# Side-chain changes in an antibody Fv against a NUDIX hydrolase

The target is a NUDIX hydrolase from Lapidilactobacillus.

Target sequence: MNDFKETVVNDELIYQGHILDVHQQTVTLPNGKSAYRDIIKHHGAVAVLALLDQDHAFFVRQWRAPLNHETVEIPAGKIDPNETDPLAVAKRELNEEIGYAADSWRLLSRFYSSPGFATEKMHLYLATDLHELPQKRSLDPDEFLEVKVLTLKQIQTLLQQSDFIDAKTLLAVKYWEQLSDKEDQHEA

Starting Fv, each chain numbered sequentially: VH: QVQLVQSGGEVKKPGASVKVSCKASGYNFIIRFVSWVRQAPGQGLEWMGWIFNTPDNAKYAQKVQGRVSMTIDTHTSTANMELRSLRSDDTAVYYCAKRVYDPETKDPGNGLNVWGQGTTVTVSS VL: DVVMTQSPLSLPVTLGQPASISCRSSQSLLFVNGKNHLSWFQQRPGQSPRRLIYKASNRASGVPDRFSGSGSGTDFTLKISRVEAEDVGVYYCMQYLQLPLTFGGGTKVEIK

In silico complex, binder last:
């Protein structure tokens, strides 16, 4: 039953960017009238709630050009067009951004970040049993991010006080709250 | 193979400060994450805190909060712990310890698998 | 803080006989990965601690197979199947589920 279906009658590429494409579609609504839909096409992304222990997780502080401000977020990365395994991408992003690997992985959620205009699908993972990868000394760091180790309380406080809150990070923190509550209840 | 080598023992008076250093060696590994543990004479082990990269990421045990500072110098692969306003009950052997993954044996390093040799700090008047 | 309680405090054993050390935590050490975040250490006189067991039951690299760990939740055991002279020392459990990291009070193993 497709009572809400819109039929695409024209699909025009308006802008082809470095990481996204902008399309404008002309659609026929269920009532037979026409409308425009502005659509950002994006290949999706991964994000990782990496728990060092029950009380600590890894976050990154970085600049976000669209916000003209820095944020504190969980580690995340884009999925390239030729990548078909989001878990492998998540493992690589944890290695590259944090310098850690994990022996235990669980998918927490998949969701669309802004389905009203974008096709970005997020894959949110829980990573545990973290271990530090061997690293050699670097003379010229070219990374403009800082890795932070925060407690659940610390990130909760930061989220309450900031106007620059990232949705995948907020969601990850809510999952973290749920995981902490289950451990306190001694589930079998 | 990572080894942690600590600075030598020290004798201090109450009210003074002590800095214990911990240097990593072996294949030029960069120290990023270190815990400090102390042991008073005839007593058990007491965790003092840990540091990841910078002081902003340090967490300290409540008993020493406000008197302890931890740093890591990545250029020298050296972690430092400074304990200020020393008291006689700060007399202990101070250890640095860390989790080190061993790719040869697949040992994940969980639960602090590499320890320094210890640094004896004696606080007496 | 998670309180770790070891028993016995002193354990005299005969060479070649088994030894068993108990560790109890004030709360469950089971983490979201299905593993218990508990380590066991051996400290010989005048030496640094040496990790024997991690995740409650995993033997560390280079540790003889006469050492084994077991338990879950709040109750954990370290066993030495056949005590040798070099096993003399103090044994500690440690939880690493949350901060502060906390150790048991220690069990002194001696040859009688």
């Amino acid at each position: 039953m497709n009572d809400f279906k819109e039929t695409v009658v024209n699909d025009e590429l308006i802008y082809q960017g470095h990481i996204l494409d902008v399309h404008q579609q002309t659609v026929t609504l269920p009532n037979g009238k026409s409308a425009y839909r502005d659509i950002i096409k994006h290949h999706g992304a991964v994000a990782v709630l990496a728990l060092l222990d029950q009380d600590h997780a890894f976050f990154v502080r970085q600049w976000r050009a669209p916000l003209n401000h820095e944020t504190v977020e969980i580690p995340a990365g884009k999925i390239d067009p030729n990548e078909t395994d989001p878990l492998a991408v998540a493992k690589r992003e944890l290695n590259e951004e944090i310098g850690y690997a994990a022996d235990s992985w669980r998918l927490l959620s998949r969701f669309y970040s802004s389905p009203g205009f974008a096709t970005e699908k997020m894959h949110l993972y829980l990573a545990t049993d973290l271990h530090e990868l061997p690293q050699k000394r670097s003379l010229d760091p070219d990374e403009f991010l800082e890795v932070k180790v925060l407690t659940l309380k610390q990130i909760q406080t930061l989220l309450q006080q900031s106007d620059f809150i990232d949705a995948k990070t907020l969601l990850a923190v809510k999952y973290w709250e749920q995981l902490s509550d289950k451990e306190d209840q001694h589930e079998a | 193979q990572v080894q942690l080598v600590q600075s030598g023992g020290e004798v201090k008076k109450p009210g003074a400060s002590v800095k214990v250093s911990c240097k990593a060696s072996g294949y030029n590994f960069i120290i990023r994450f270190v815990s400090w543990v102390r042991q008073a004479p005839g007593q058990g082990l007491e965790w003092m805190g840990w540091i990841f990269n910078t002081p902003d990421n340090a967490k300290y045990a409540q008993k020493v909060q406000g008197r302890v500072s931890m740093t890591i110098d990545t250029h020298t692969s050296t972690a430092n712990m400074e304990l200020r306003s020393l008291r006689s009950d700060d007399t202990a052997v101070y250890y640095c310890a860390k989790r080190v993954y061993d790719p040869e044996t697949k040992d994940p390093g969980n639960g602090l698998n590499v320890w320094g040799q210890g640094t004896t700090v004696t606080v007496s008047s | 803080d998670v309180v770790m309680t070891q028993s016995p405090l002193s354990l005299p054993v005969t060479l070649g006989q088994p030894a068993s050390i108990s560790c109890r935590s004030s709360q469950s050490l089971l983490f979201v990965n299905g593993k218990n975040h508990l380590s066991w250490f051996q400290q010989r006189p005048g030496q640094s601690p040496r990790r024997l067991i991690y995740k409650a039951s995993n033997r560390a690299s280079g540790v003889p197979d006469r050492f084994s760990g077991s338990g879950s939740g709040t109750d954990f055991t370290l066993k030495i199947s056949r005590v040798e002279a070099e096993d003399v020392g103090v044994y500690y459990c440690m939880q690493y589920l949350q901060l502060p990291l906390t150790f048991g009070g220690g069990t002194k193993v001696e040859i009688k």

All structures and binding effects described here are predicted by computation, and none is measured in a laboratory.

## The CDR-H1, CDR-H2 and light-chain contacts

With VH phenylalanine 52 to glycine and VL lysine 55 to arginine, the round 1 binder is predicted to bind far less avidly. Originally, VH Phe52 in CDR-H2 rests on target Phe58, Val147 and Val149, while VL Lys55 forms a salt bridge with target Asp129. The variant has no reliable pose. Arginine keeps the charge whereas glycine removes a hydrophobic ring, so the VH change is the likelier cause, though it is not isolated.

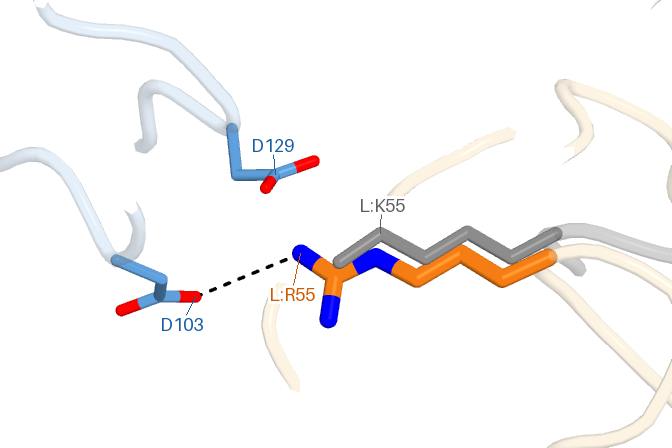
VL lysine 55 to arginine near target Asp103 and Asp129, with the old side chain gray, the new one orange and target residues blue. Throughout, dashed lines are the polar contacts of just the one model drawn; the discussion ignores those that don't recur across predictions.

In round 2, the computed verdict on VH arginine 32 to tryptophan is reduced binding. This CDR-H1 arginine hydrogen-bonds to the backbone of target Ile98 and lies against target Glu132. Tryptophan contacts target Glu132 and Lys136, and neighboring aromatics gain packing, but the Ile98 bond disappears. Added bulk apparently cannot replace a long, positive hydrogen-bond donor beside an acidic residue.

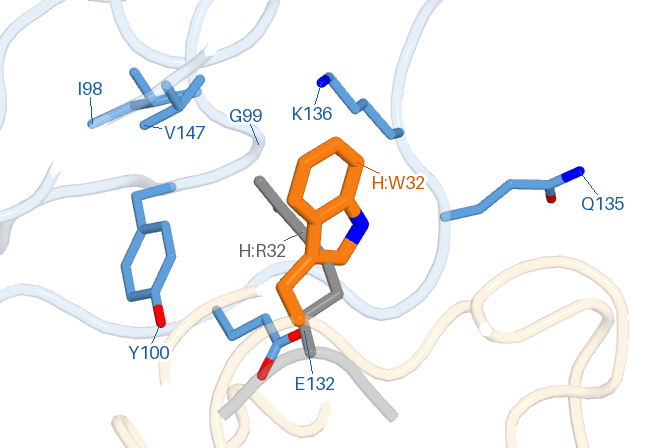
VH arginine 32 to tryptophan among target Ile98, Glu132 and Lys136.

Applied to the starting design in round 3, VL valine 32 to phenylalanine favors predicted binding, and the variant becomes the running best. The CDR-L1 valine touches helical target residues Leu179 and Glu183. Phenylalanine gives up a backbone hydrogen bond to the glutamate but keeps both packing contacts and reaches target Leu51. Covering more hydrophobic surface may explain the gain in this setting.

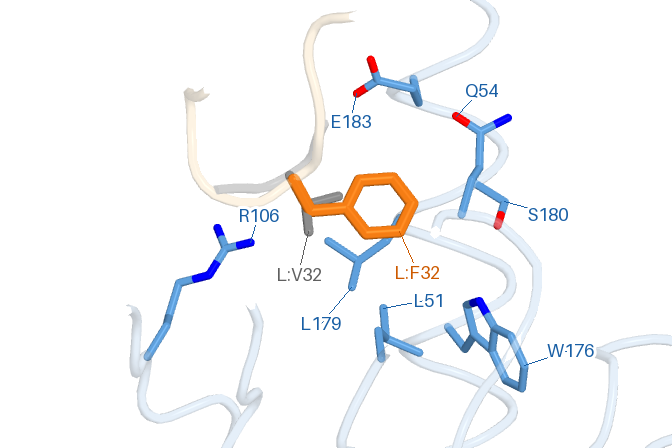
VL valine 32 to phenylalanine beside target Leu51, Leu179 and Glu183.

Round 4 examines VL phenylalanine 31 to glycine with VL leucine 97 to tyrosine, and the prediction is greatly reduced binding. VL Phe31 covers target Leu51, Asp53, Gln54 and Thr128, a surface that glycine largely vacates. In CDR-L3, the tyrosine preserves leucine's contacts with target Gln54 and adds a hydrogen bond to target Glu183. Lost packing or a looser CDR-L1 could be responsible, but the tyrosine cannot be excluded.

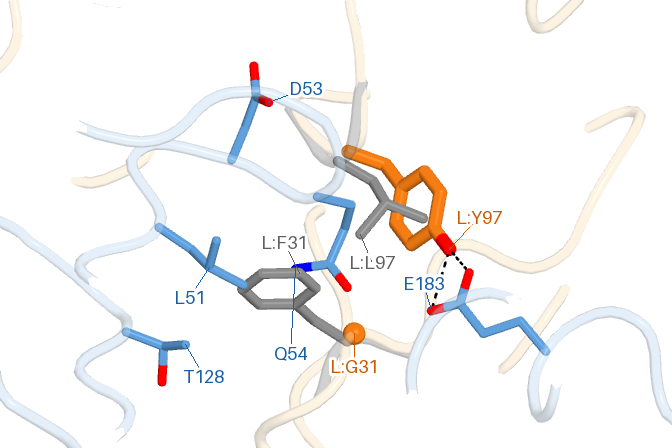
VL phenylalanine 31 to glycine and leucine 97 to tyrosine near target Leu51, Asp53, Gln54, Thr128 and Glu183.

Round 5 assesses VH asparagine 28 to leucine with VL leucine 97 to histidine; the variant is expected to bind less strongly than the running best. VH Leu28 gains packing and a backbone hydrogen bond with target Lys136, which asparagine only grazes. VL His97 retains the contacts with target Gln54 and adds a hydrogen bond to it. These contacts do not explain the decline.

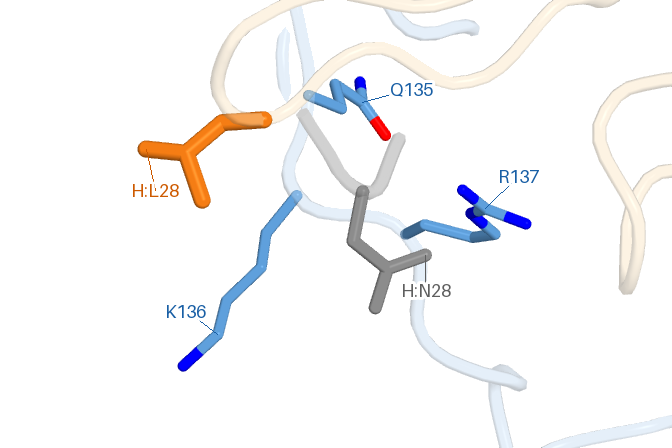
VH asparagine 28 to leucine near target Gln135, Lys136 and Arg137, with the old binder laid onto the new pose.

In round 6, VH arginine 32 to valine with VL phenylalanine 32 to glutamate leaves a much weaker predicted binder, whose pose is uncertain. Valine cannot supply arginine's hydrogen bond to target Ile98. Glutamate puts a negative charge where the ring meets target Leu51, Leu179 and the similarly charged Glu183. Either change could be damaging.

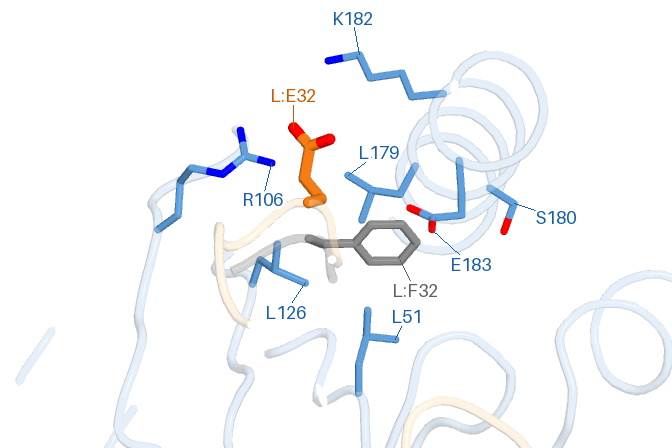
VL phenylalanine 32 to glutamate near target Leu51, Leu179 and Glu183.

With VL leucine 30 to glycine, the round 7 binder may well bind less avidly, according to the prediction. Both residues merely brush target Glu183, but nearby VL Asn33 loses its packing against target Thr128. The effect is plausibly indirect, with glycine's flexibility unsettling CDR-L1.

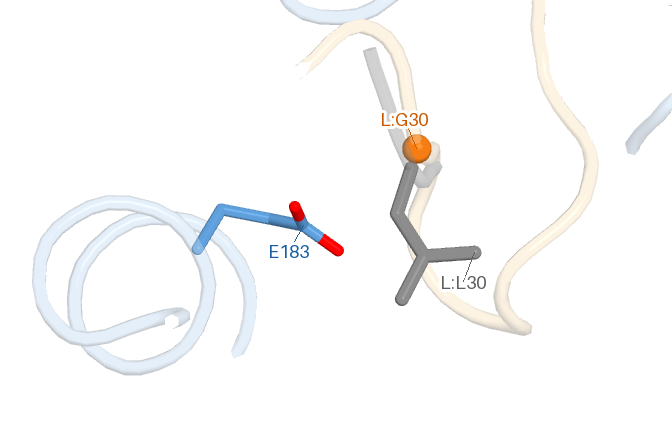
VL leucine 30 to glycine near target Glu183.

## CDR-H3 and the surfaces around target Asp129 and His56

In round 8, the computed verdict on VH asparagine 110 to tyrosine with VL histidine 37 to glutamine is improved binding, and both are carried forward. The CDR-H3 asparagine scarcely reaches target Asp129 and Leu130. The longer tyrosine lies against target Asp129 and hydrogen-bonds to its backbone and to target Asp103, so a ring with a polar tip seems suited to this acidic patch. VL Gln37 makes only a glancing contact with target Asp129, where histidine has no steady one, but its contribution cannot be separated.

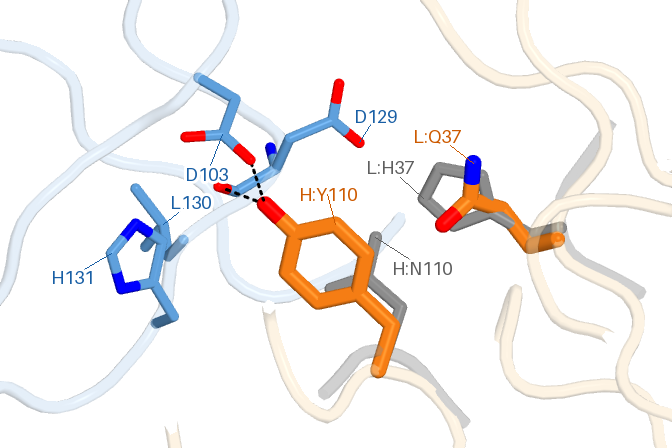
VH asparagine 110 to tyrosine and VL histidine 37 to glutamine near target Asp103, Asp129 and Leu130.

Applied to the running best in round 9, VH isoleucine 30 to threonine with VL proline 100 to serine favors predicted binding, and both are kept. Threonine gives up isoleucine's packing against target Arg137, and neither residue at VL 100 steadily touches the target. The gains lie elsewhere: VH Trp50 and VH Asn57 now meet target Val149, and VL Leu99 meets target Leu52. The pair may let the loops settle more closely.

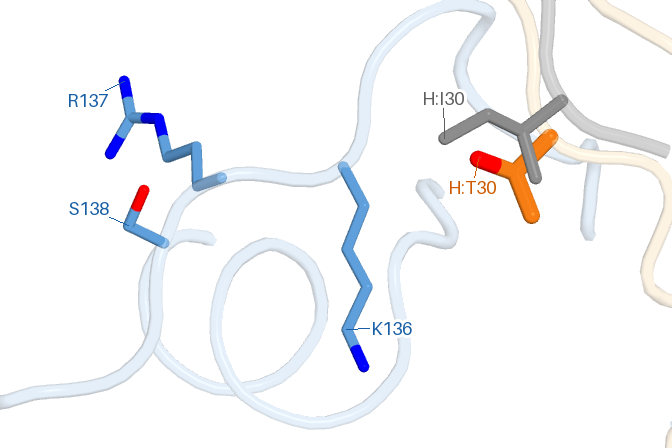
VH isoleucine 30 to threonine near target Lys136, Arg137 and Ser138.

Round 10 examines VH tryptophan 50 to tyrosine, and the prediction is reduced binding. The CDR-H2 indole spans target His56 and Val149. Tyrosine hydrogen-bonds to the histidine but loses the packing, and VH Asn57 also stops packing against the valine. Broad ring contact seems more valuable on these strands than an extra polar bond.

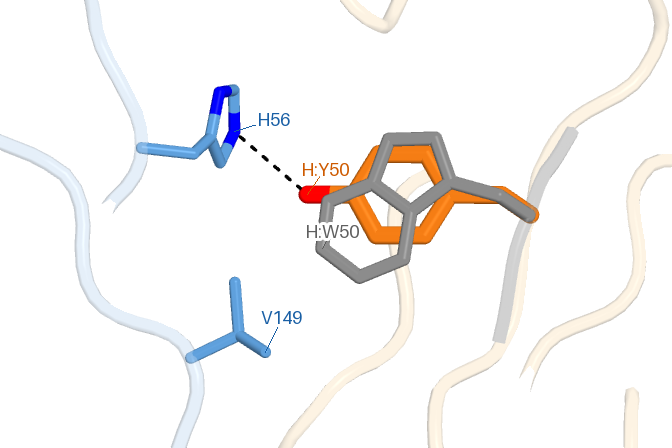
VH tryptophan 50 to tyrosine beside target His56 and Val149.

Round 11 assesses VH phenylalanine 33 to leucine with VL leucine 99 to tryptophan; the variant is expected to bind less strongly than the running best. VH Phe33 rests on target Leu52, which the smaller leucine hardly reaches. VL Trp99 keeps contact with target Leu52 and Asp53 and adds a hydrogen bond to the Leu52 backbone, but loses target His56. Either loss of packing may account for the result.

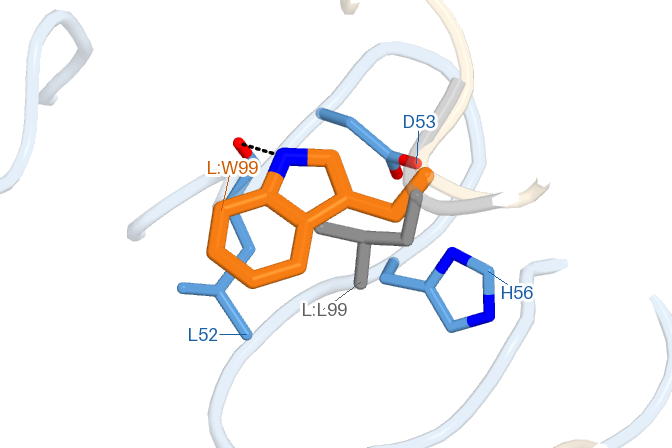
VL leucine 99 to tryptophan near target Leu52, Asp53 and His56.

## The helix contact and the surrounding loops

In round 12, VL phenylalanine 32 to valine with VL leucine 101 to isoleucine leaves an about equally good predicted binder, and the running best stands. The ring by now touches target Leu51, Gln54, Leu179, Ser180 and Glu183. Valine retains the Leu179 packing and makes a backbone hydrogen bond to Glu183. Neither residue at VL 101 has a steady target contact.

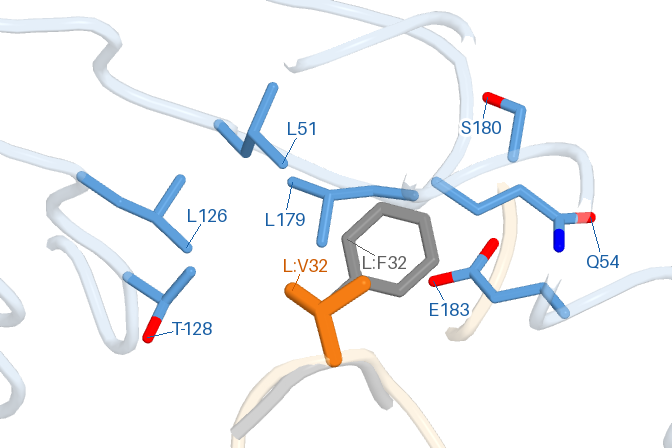
VL phenylalanine 32 to valine near target Leu51, Gln54, Leu179, Ser180 and Glu183.

With VH valine 100 to asparagine and VH proline 103 to valine, the round 13 binder is predicted to bind much as before, and neither change is kept. At VH 100, only faint contacts with target Glu132 and Pro134 are lost. At VH 103, valine lies against target Pro134 as proline does, suggesting that either small nonpolar residue serves this part of CDR-H3.

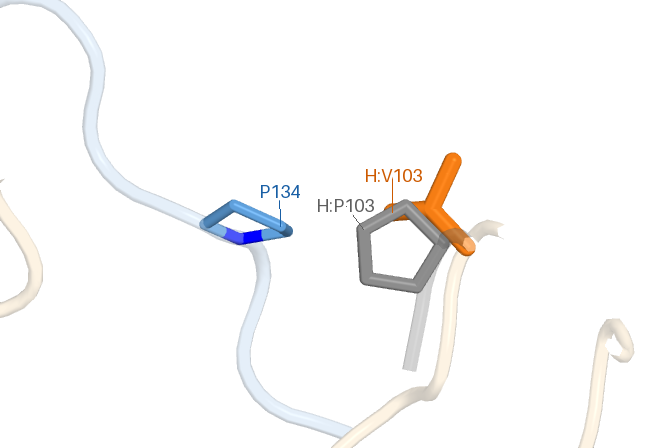
VH proline 103 to valine beside target Pro134.

In round 14, the computed verdict on VL phenylalanine 32 to valine alone is essentially unchanged binding, and phenylalanine stays. Valine still meets target Leu179 and Glu183 while giving up the ring's wider contacts. The advantage seen in round 3 therefore seems to depend on context, perhaps because the changes adopted since then support the interface elsewhere.

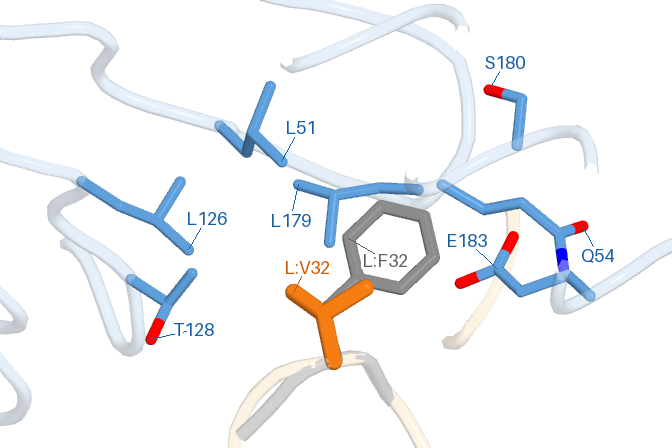
VL phenylalanine 32 to valine among target Leu51, Leu179 and Glu183.

Applied to the running best in round 15, VH arginine 99 to leucine with VL leucine 30 to alanine is roughly neutral for predicted binding and is not adopted. Arginine's hydrogen bond to the target Leu130 backbone gives way to a main-chain bond with target Glu132, and other CDR-H3 residues gain packing, which may compensate. VL Ala30, like leucine, only skims target Glu183. Its tolerance suggests that flexibility, more than size, underlies the glycine result in round 7.

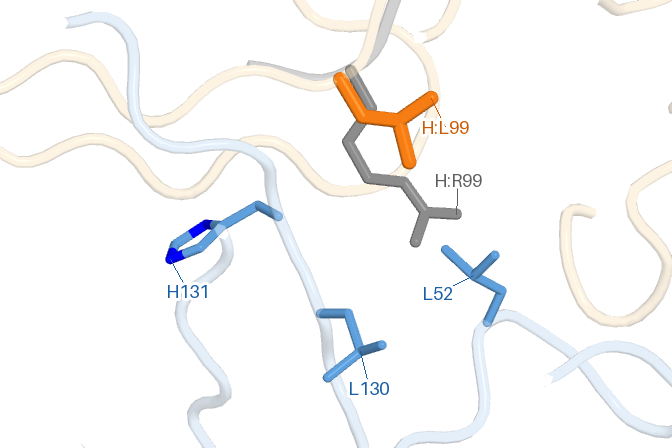
VH arginine 99 to leucine near target Leu52, Leu130 and His131.

Round 16 examines VH asparagine 53 to isoleucine with VL phenylalanine 31 to threonine, and the prediction is little change in binding, so the running best remains. Both residues at VH 53 only graze target Val147. Threonine abandons the ring's contacts with target Leu51, Asp53, Gln54 and Thr128, but VL Phe32 gains packing against target Leu126 and Thr128. This neighbor may compensate, and lost packing at VL 31 is evidently insufficient to explain round 4.

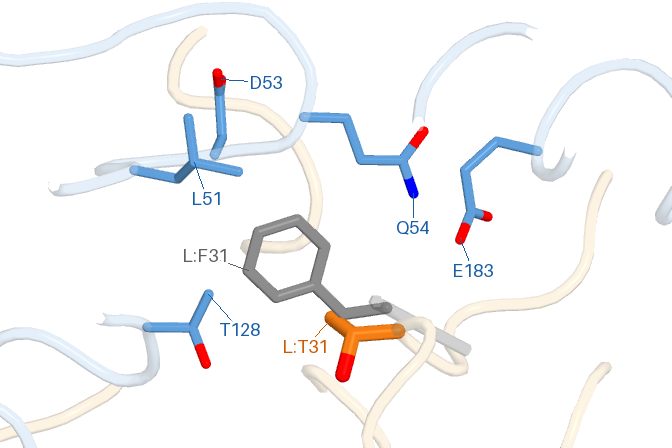
VL phenylalanine 31 to threonine near target Leu51, Asp53, Gln54 and Thr128.

Round 17 assesses VH phenylalanine 52 to proline with VL phenylalanine 31 to methionine; the variant is expected to bind far less strongly than the running best. Proline forfeits the packing against target Phe58, Val147 and Lys148 and hardly reaches Val149, whose backbone also loses its hydrogen bond with VH Asn57. Methionine keeps the VL 31 contacts except target Thr128. Since even threonine is tolerated there, the VH change is the likelier cause, consistent with round 1.

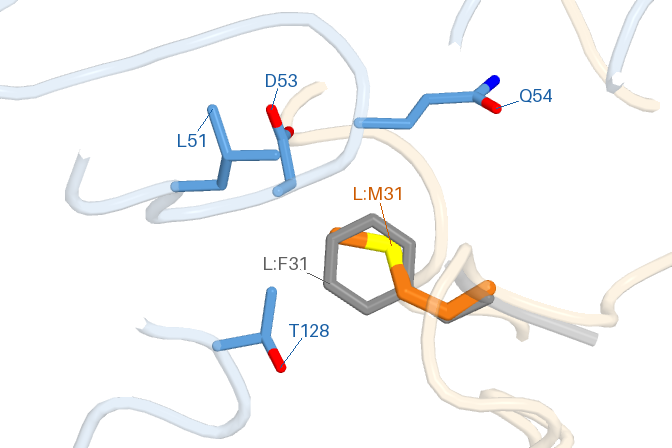
VL phenylalanine 31 to methionine near target Leu51, Asp53, Gln54 and Thr128.

## The interface as a whole

The best design is that of round 9. It carries VH isoleucine 30 to threonine, VH asparagine 110 to tyrosine, VL valine 32 to phenylalanine, VL histidine 37 to glutamine and VL proline 100 to serine. It is predicted to bind far better than the starting design, with a confidently modelled interface.

Final Fv: VH: QVQLVQSGGEVKKPGASVKVSCKASGYNFTIRFVSWVRQAPGQGLEWMGWIFNTPDNAKYAQKVQGRVSMTIDTHTSTANMELRSLRSDDTAVYYCAKRVYDPETKDPGYGLNVWGQGTTVTVSS VL: DVVMTQSPLSLPVTLGQPASISCRSSQSLLFFNGKNQLSWFQQRPGQSPRRLIYKASNRASGVPDRFSGSGSGTDFTLKISRVEAEDVGVYYCMQYLQLSLTFGGGTKVEIK

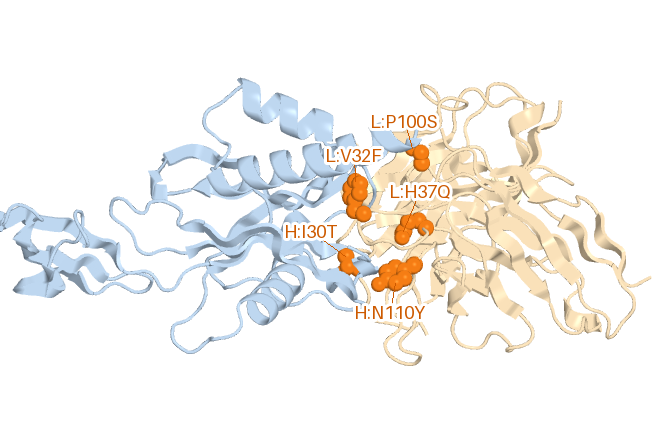
The final complex, with the target pale blue, the binder pale orange and side chains that differ from the start as orange spheres.

The predictions favor large aromatics at VH 50 and VH 52 over the target strands bearing His56, Phe58, Val147 and Val149, although the evidence for VH Phe52 comes from paired changes. With the same caveat, they favor VH Phe33 and VL Leu99 around target Leu52, and VH Tyr110 reaching target Asp103 and Asp129. Arginine is preferred at VH 32, where it bonds to the target Ile98 backbone. The best design also retains salt bridges from VH Lys98 to target Glu132 and from VL Lys55 to target Asp129, though neither is tested alone.

Against target Leu179, the predictions favor a hydrophobic residue at VL 32, with phenylalanine and valine about equal in the best design. They disfavor glycine at VL 30 and, less certainly because other changes accompany them, glycine at VL 31, glutamate at VL 32, aromatics at VL 97, and glycine or proline at VH 52. Trading broad packing for an extra hydrogen bond, as at VH 50, is also best avoided.